# Nanobody swaps against a DUF1353 domain-containing protein

Target, a DUF1353 domain-containing protein: MNTLPTPTMKALPEVNRWLLLEPWGFEVKPDKDNSQNWNGPKIFLVPQGFEWDGASKPFHNSSFFVLPSCHWKLVVPSLEHDFMCDNRKLMAEQGVDSVHAARHFRRQLIRYRVNDDGFNDVWEMYTAVRYGGPQWEAYA

Starting nanobody, numbered sequentially along the chain: QVQLVESGGGLVQAGGSLRLSCAASGSISSSSIPGWYRQAPGKQRELVAAIINGGGTVYADSVKGRFTLSRDNAKNTVYLQMNSLKPEDTAVYYCNVESSGNYWGQGTQVTVSS

The two are predicted to dock like this:
């Protein structure tokens, strides 16, 4: 019973998005090199009704990647990262910066086995959000 | 609509144990996010433990290894087993369930004497 958790959602094919049908909770953890001053677990709840468009790729509709942006393995990594990017003020207030968010995205790509389809997909998606996506700092 | 009733609080000596229960009046779906929070006098409410549908069970660092969160879906009940209690654990403990709505219990007092 080691199945990966899957949100309750549906496709909105007319706009190429997903719709969250029930709340989704997730935890953000630091890596060793950015864990200084990390005070306890940081849990966030994505509300039902949240919409997202799969992986946040800087090369929209690019064929560089093995997986399409709407691939099922990308559902959770993109949901959580898109939520953090849409809620940057909340993230900053909670001590989560854009590096934490990008590294969380990479962690979830690996957890959902994106690297089984190609290591380059994880690396390219991570670098796209880390260096090409929204940037913000945590409040002190 | 869900109503939550906490029980199992009380006075206990340091090193002791308590088991808190949170009984729900309605069915709690598997996609719900049940948890326990606590608030000591003069402090902000803080997360103690939660079962999150995207990541399993999460514990505050101060309680890891001492507290265990569990649920019994047949009884619509969530439990917090608190072992090796410390005076710093003294607080009002609140049950919370997030689902289609956000529900809170009225709280149960836990007091740990030294």
């Amino acid at each position: 019973m080691n199945t990966l958790p899957t949100p309750t959602m549906k496709a909105l094919p007319e706009v190429n998005r997903w719709l969250l049908l029930e709340p989704w909770g997730f935890e953000v953890k630091p890596d060793k090199d950015n864990s200084q001053n990390w005070n306890g677990p940081k849990i966030f709840l994505v509300p039902q009704g949240f919409e997202w468009d799969g992986a946040s790729k800087p090369f929209h509709n690019s064929s560089f990647f093995v997986l399409p942006s709407c691939h099922w393995k990308l559902v959770v990594p993109s949901l959580e990262h898109d939520f953090m990017c849409d809620n940057r003020k909340l993230m900053a207030e909670q001590g989560v910066d854009s590096v934490h968010a990008a590294r969380h995205f990479r962690r979830q790509l690996i957890r959902y086995r994106v690297n089984d389809d190609g290591f380059n997909d994880v690396w390219e998606m991570y670098t796209a959000v880390r260096y090409g996506g929204p940037q913000w700092e945590a409040y002190a | 609509q869900v109503q939550l009733v906490e029980s199992g609080g009380g006075l206990v000596q340091a090193g002791g144990s308590l088991r808190l229960s949170c009984a729900a009046s309605g069915s709690i779906s598997s996609s719900s996010i049940p948890g326990w929070y606590r608030q000591a006098p003069g402090k902000q409410r803080e997360l103690v433990a939660a079962i999150i549908n995207g990541g399993g069970t999460v514990y505050a660092d101060s309680v890891k290894g001492r507290f265990t969160l569990s649920r019994d879906n047949a009884k619509n009940t969530v439990y917090l087993q608190m072992n090796s209690l410390k005076p710093e654990d003294t607080a009002v403990y609140y049950c919370n369930v997030e689902s289609s709505g956000n529900y809170w219990g009225q709280g149960t007092q836990v007091t740990v004497s030294s």

All structures and effects on binding here came from computation, not experiment.

## I33P, Y59G and S99V

The binder's I33, in CDR1, rested on target L45, while Y59 (CDR2) and S99 (CDR3) only grazed target P41 and P23, respectively. After these swaps, predicted affinity was much lower, and the starting design remained the parent. No reliable pose emerged. Proline may have removed useful hydrophobic contact or bent CDR1, although glycine could also have loosened CDR2.

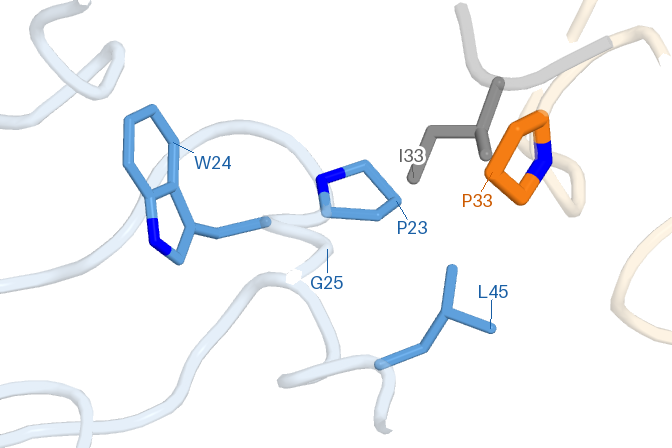
I33P overlaid on the parent's pose near target P23, W24, G25 and L45, with the old side chain gray, the new one orange and target residues blue. Only one of the repeated predictions is pictured each time, with dashes for its possible hydrogen bonds; the discussion ignores those that don't recur across predictions.

## N53W, V58A and S100Y

In CDR2, N53 hydrogen-bonded to the backbone of target P23 and G25 and lay against W24. V58 packed against target E27, P41 and I43, and S100 had no stable contact. The model suggested that these swaps left affinity lower than before. The binding pose became uncertain. Tryptophan probably could not reproduce the amide's bonds, and alanine offered less packing surface.

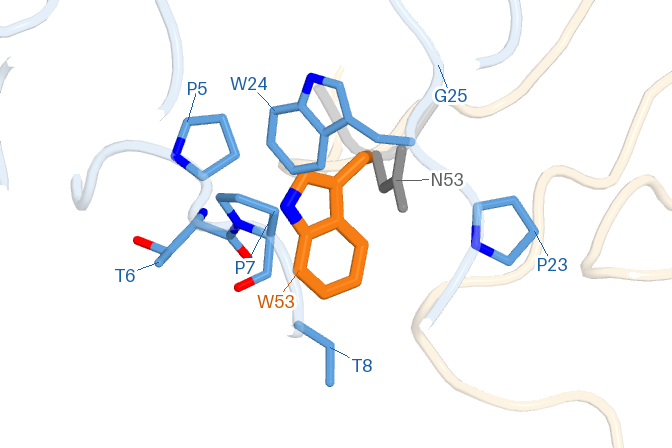
N53W overlaid on the parent's pose near target P5, P23, W24 and G25.

## I52Q, N53A and S100G

The binder's I52 sat on target G25, F26 and I43, beside the backbone-bonding N53; S100 was free. As a result of the swaps, predicted affinity decreased sharply. The model could not place this mutant with confidence. A polar group at a hydrophobic contact and the loss of N53's amide were both plausible causes.

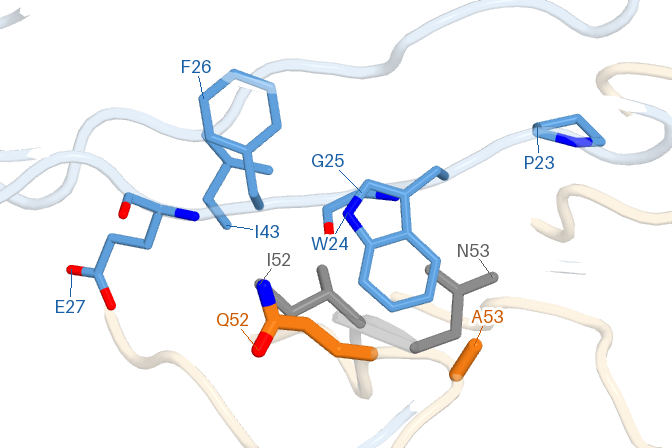
I52Q and N53A overlaid on the parent's pose near target P23, G25, F26 and I43.

## G54P, V58I and S100G

The backbone of binder G54 hydrogen-bonded to the backbone of target G25 and to R111. V58 covered target E27, P41 and I43, while S100 was unengaged. After the swaps, computed affinity was far lower, with no dependable pose. Proline lacks a backbone NH and restricts loop shape, so it likely disturbed the bonding more than the conservative V58I did.

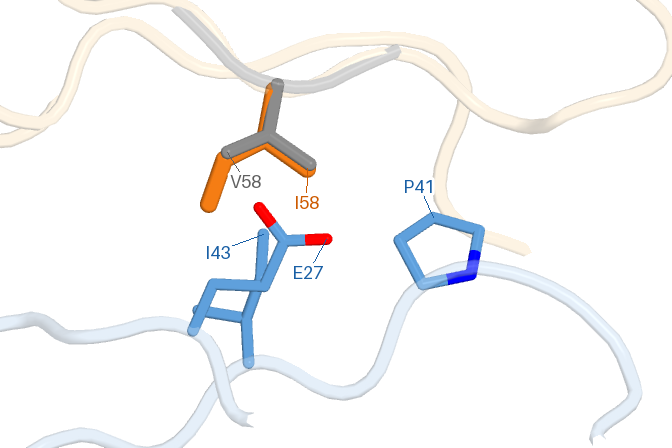
V58I overlaid on the parent's pose near target E27, P41 and I43.

## E98K and S100T

In CDR3, E98 brushed target L45 and S100 made no lasting contact. The model suggested that this pair left affinity higher than before, and the mutant became the parent. K98 still brushed L45, and T100 just reached target P23 and Q48. Threonine's added methyl or the charge reversal may have helped, but such faint contacts explained little.

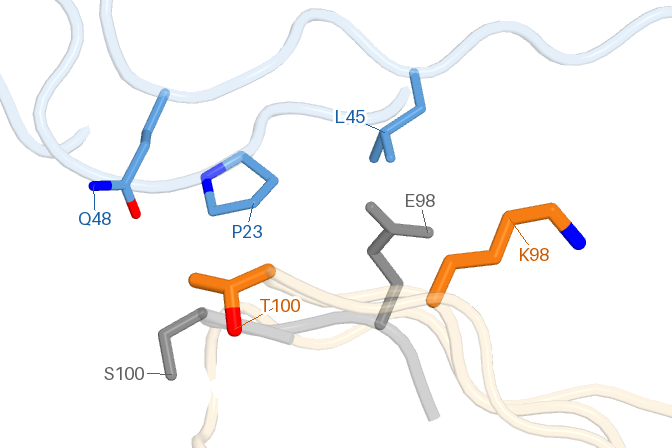
S100T and E98K near target P23, L45 and Q48.

## G54R, V58L and Y59N

These CDR2 swaps replaced G54, bonded to target G25 and R111; V58, packed on E27, P41 and I43; and Y59, at the edge of P41. As a result, modelled affinity decreased steeply. No trustworthy pose was found. Any side chain at 54 might crowd the close backbone approach, though the other swaps could have contributed.

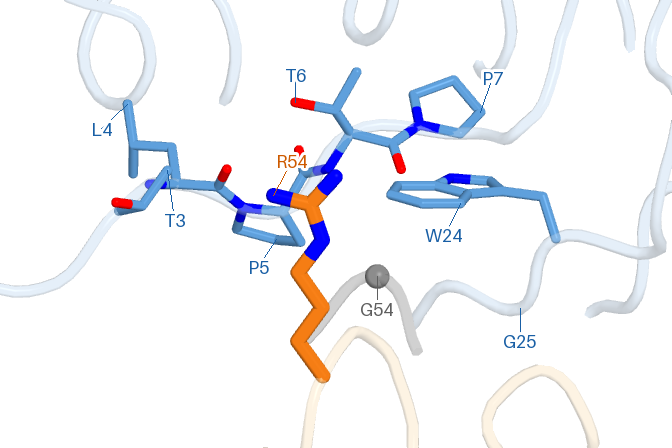
G54R overlaid on the parent's pose near target P5, W24 and G25.

## N53M and S99I

Binder N53 held the backbone of target P23 and G25, while S99 skimmed P23 and L45. After the swaps, predicted affinity was much lower and the pose was unresolved. Methionine could offer packing against target W24, but probably nothing to replace the amide's hydrogen bonds.

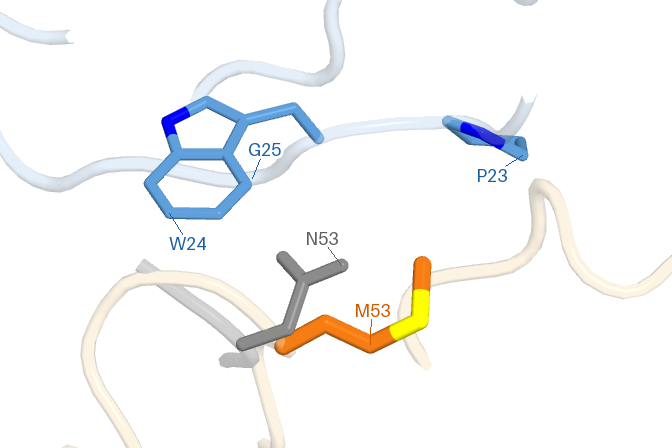
N53M near target P23, W24 and G25.

## A50L and N53Y

A50, in CDR2, lightly touched target I43, and N53 bonded to the P23 and G25 backbone. The model suggested that these swaps left affinity far below the parent's. It settled on no clear pose. Tyrosine's hydroxyl likely sat too far out to stand in for the amide, and leucine may have added crowding.

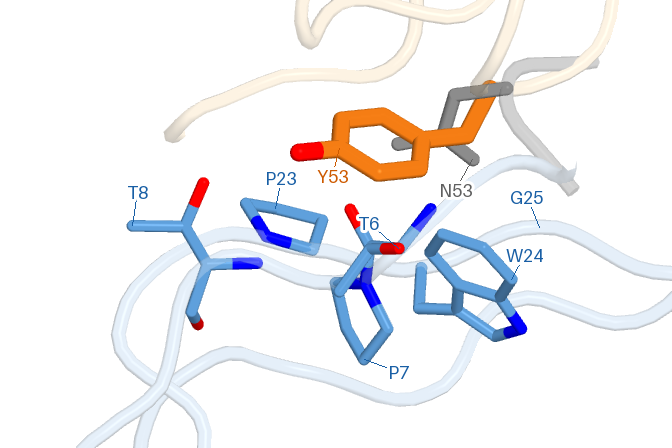
N53Y overlaid on the parent's pose near target P7, P23, W24 and G25.

## P34T

P34, in CDR1, had no steady contact with the target. As a result of this lone swap, predicted affinity increased, and the mutant became the parent. T34 made no stable contact either, but its neighbors shifted. Binder S32 gained packing on target P23 and a hydrogen bond to its backbone, I33 gained I43, and S31 lost its bond to E22. Removing proline's constraint probably let CDR1 settle more closely on the target.

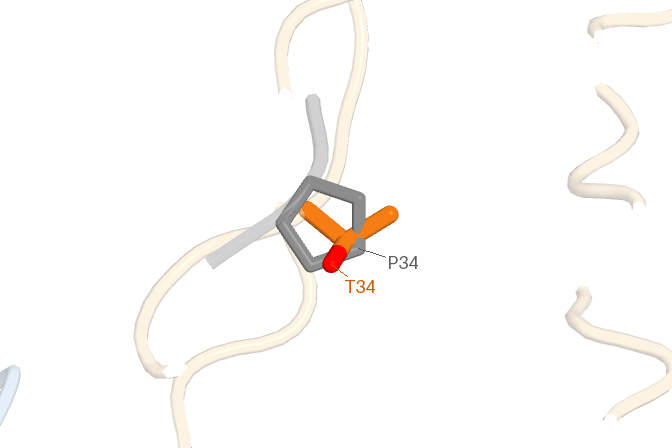
P34T, with no target residue close enough to be drawn.

## S32E, N53D and Y59L

Binder S32 and N53 both bonded to the backbone of target P23, N53 also held G25, and Y59 grazed P41. After the swaps, computed affinity was much lower. The mutant had no convincing pose. Aspartate matches asparagine in shape but cannot donate hydrogen bonds, and the new negative charges may have been repelled by backbone carbonyls or target E22.

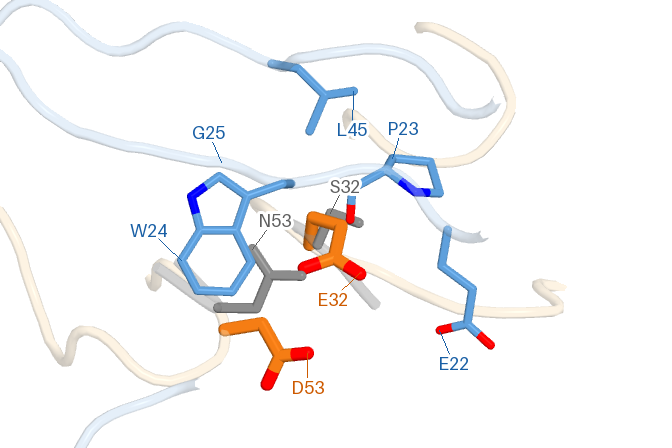
S32E and N53D near target E22, P23, W24 and G25.

## I52L and G56T

Binder I52 lay across target G25, F26, E27 and I43, whereas G56 was unengaged. The model suggested that this pair left affinity much lower than before, without a reliable pose. Leucine kept the hydrophobicity, so either isoleucine's particular shape mattered or threonine strained the glycine-rich CDR2 turn.

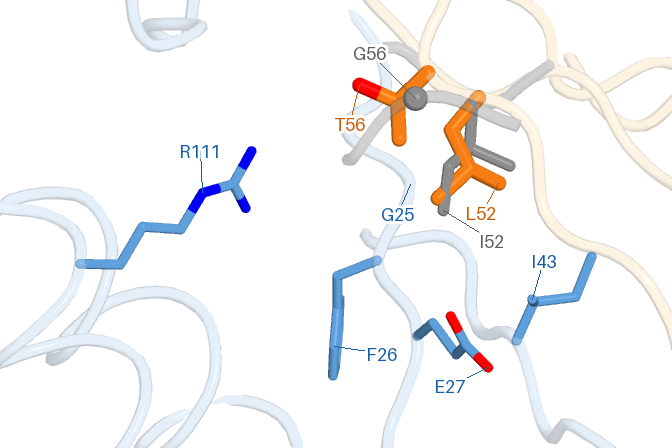
I52L and G56T near target G25, F26, E27, I43 and R111.

## S32I, G54V and S99V

Binder S32 bonded to and packed on target P23, G54 bonded to G25 and R111, and S99 brushed P23. As a result of the swaps, predicted affinity decreased greatly. The pose was again uncertain. Branched side chains at 32 and 54 may have been too bulky so near the target backbone.

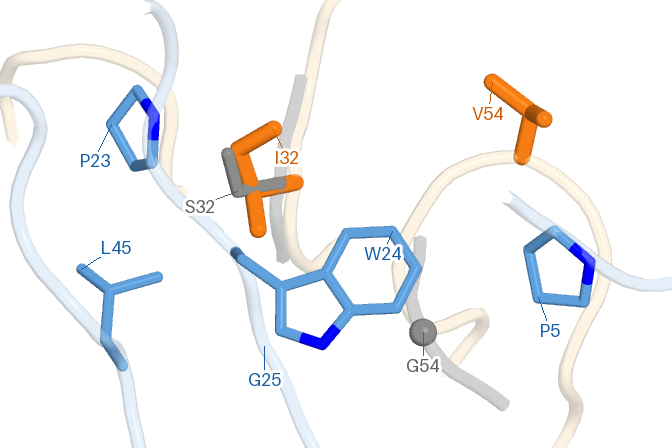
S32I and G54V near target P5, P23, W24, G25 and L45.

## I33F and G55N

Binder I33 packed against target G25, I43 and L45, while G55 lightly met G25 and R111. After the swaps, modelled affinity was lower. F33 kept I43 and L45 but lost G25, and N55 bonded to the backbone of target E27. Meanwhile, S32 lost its bond to P23 and I52 its packing on E27. The larger residues seemingly displaced their neighbors, costing more than the new bond returned.

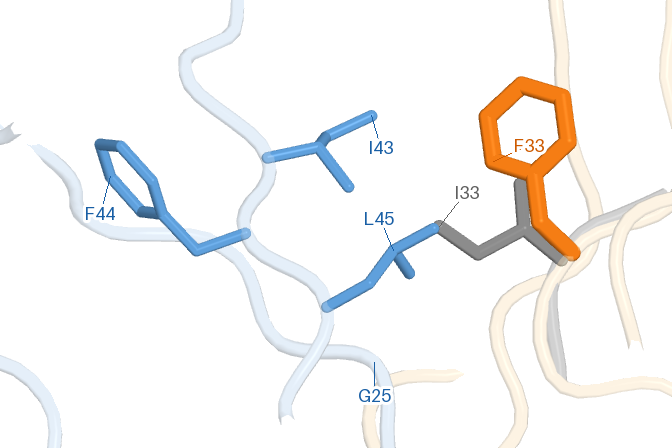
I33F near target G25, I43, F44 and L45.

## G54L and Y59F

Binder G54 bonded to target G25 and R111, and Y59 grazed P41. The model suggested that these swaps left affinity far lower than before. F59 still grazed P41, but L54 had no stable contact. S32 also lost its hold on target P23, and I52 its packing on E27. Since the contact at 59 was unchanged, leucine was the likelier cause, perhaps by pushing the loop away.

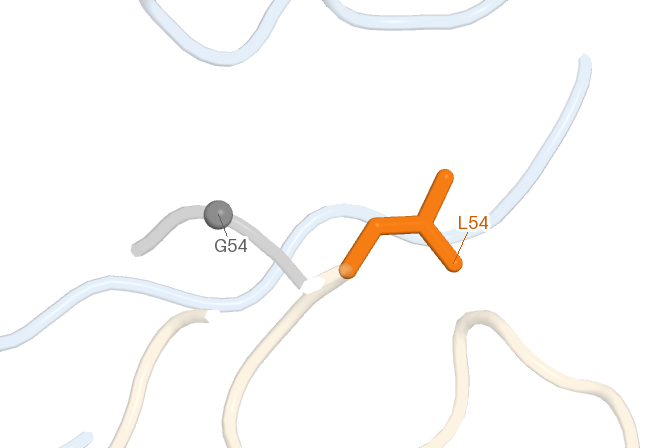
G54L, with the parent overlaid on the mutant's pose and no target residue close enough to be drawn.

## S32A, K98Q and G101L

Binder S32 bonded to and packed on target P23, K98 now leaned on L45, and G101 in CDR3 was free. As a result of the swaps, predicted affinity increased, and this mutant became the parent. A32 gave up the hydrogen bond but packed against target P23, W24 and L45, and T100 gained a bond to Q48. Q98 only brushed L45, and L101 made no steady contact. A small nonpolar residue plausibly suited the patch at 32, though no swap could be credited alone.

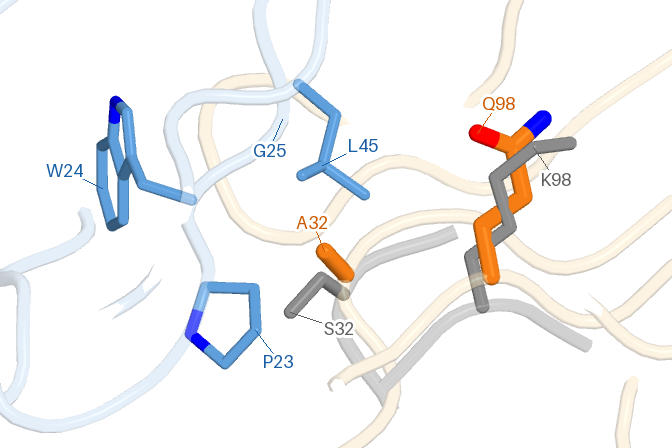
S32A and K98Q near target P23, W24, G25 and L45.

## A32H, G54V and V58K

Binder A32 nestled against target P23, W24 and L45, G54 bonded to G25 and R111, and V58 covered E27, P41 and I43. After the swaps, computed affinity was much lower, and no confident placement remained. Histidine and valine probably overfilled tight sites, while lysine brought charge to a largely hydrophobic contact.

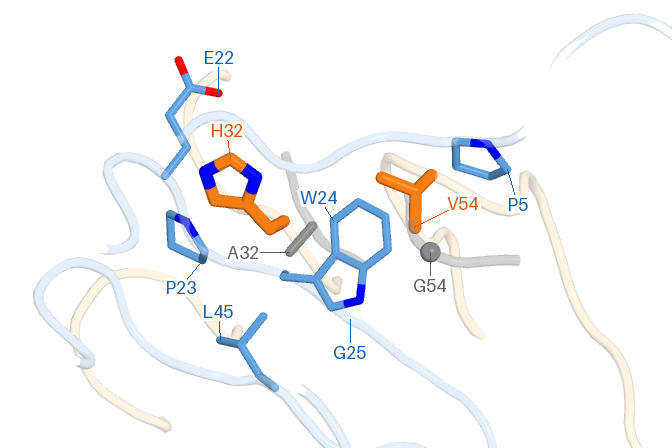
A32H and G54V near target P5, P23, W24, G25 and L45.

## G54T and Y59G

Binder G54 held target G25 and R111 through its backbone, and Y59 skimmed P41. The model suggested that this pair left affinity far below the parent's. The pose could not be established. Even a modest polar side chain appeared unsuited to position 54, although losing tyrosine may also have destabilized the nanobody.

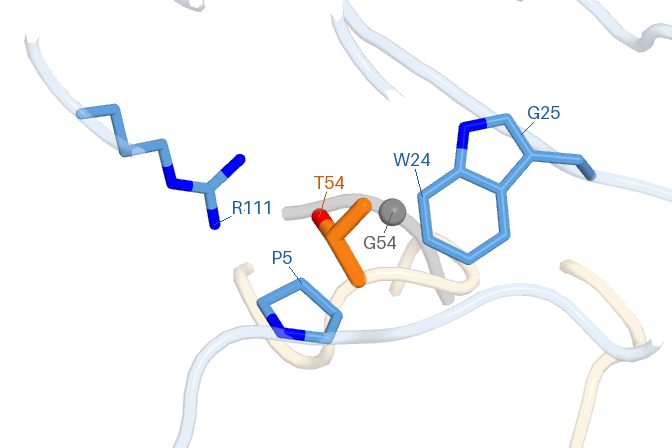
G54T overlaid on the parent's pose near target P5, W24, G25 and R111.

## The final design and what the predictions favor

The best design carried S32A, P34T, E98Q, S100T and G101L. Its predicted affinity was far above the starting design's, and its interface was modelled with confidence.

Final sequence: QVQLVESGGGLVQAGGSLRLSCAASGSISSSAITGWYRQAPGKQRELVAAIINGGGTVYADSVKGRFTLSRDNAKNTVYLQMNSLKPEDTAVYYCNVQSTLNYWGQGTQVTVSS

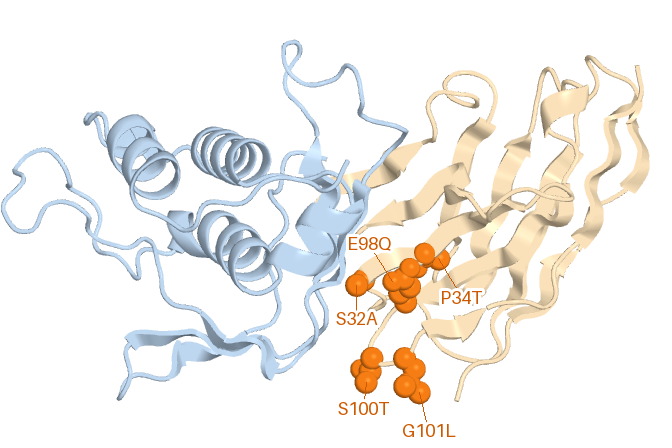
The whole final complex, with the target pale blue, the binder pale orange and side chains that differ from the start as orange spheres.

The predictions favored leaving CDR2 intact against the target's W24 to E27 strand. Binder N53 supplied an amide for the backbone of P23 and G25, and G54 supplied backbone bonds to G25 and R111. Every mutant that replaced either had lower predicted affinity, although each also carried other swaps.

Around these bonds, the model favored aliphatic packing: binder I52 on target G25 to E27, V58 on E27, P41 and I43, framework L47 on P41 and I43, and I33 on I43 and L45. The gains came from CDR1 and CDR3, with a small residue at 32 facing target P23, W24 and L45, threonine in place of proline at 34, and threonine at 100 within reach of Q48.

The predictions argued for avoiding any side chain at 54, loss of the amide at 53, bulk or charge at 32, and proline or an aromatic ring at 33. Even conservative swaps at 52 and 58 appeared only in mutants predicted to bind much more weakly.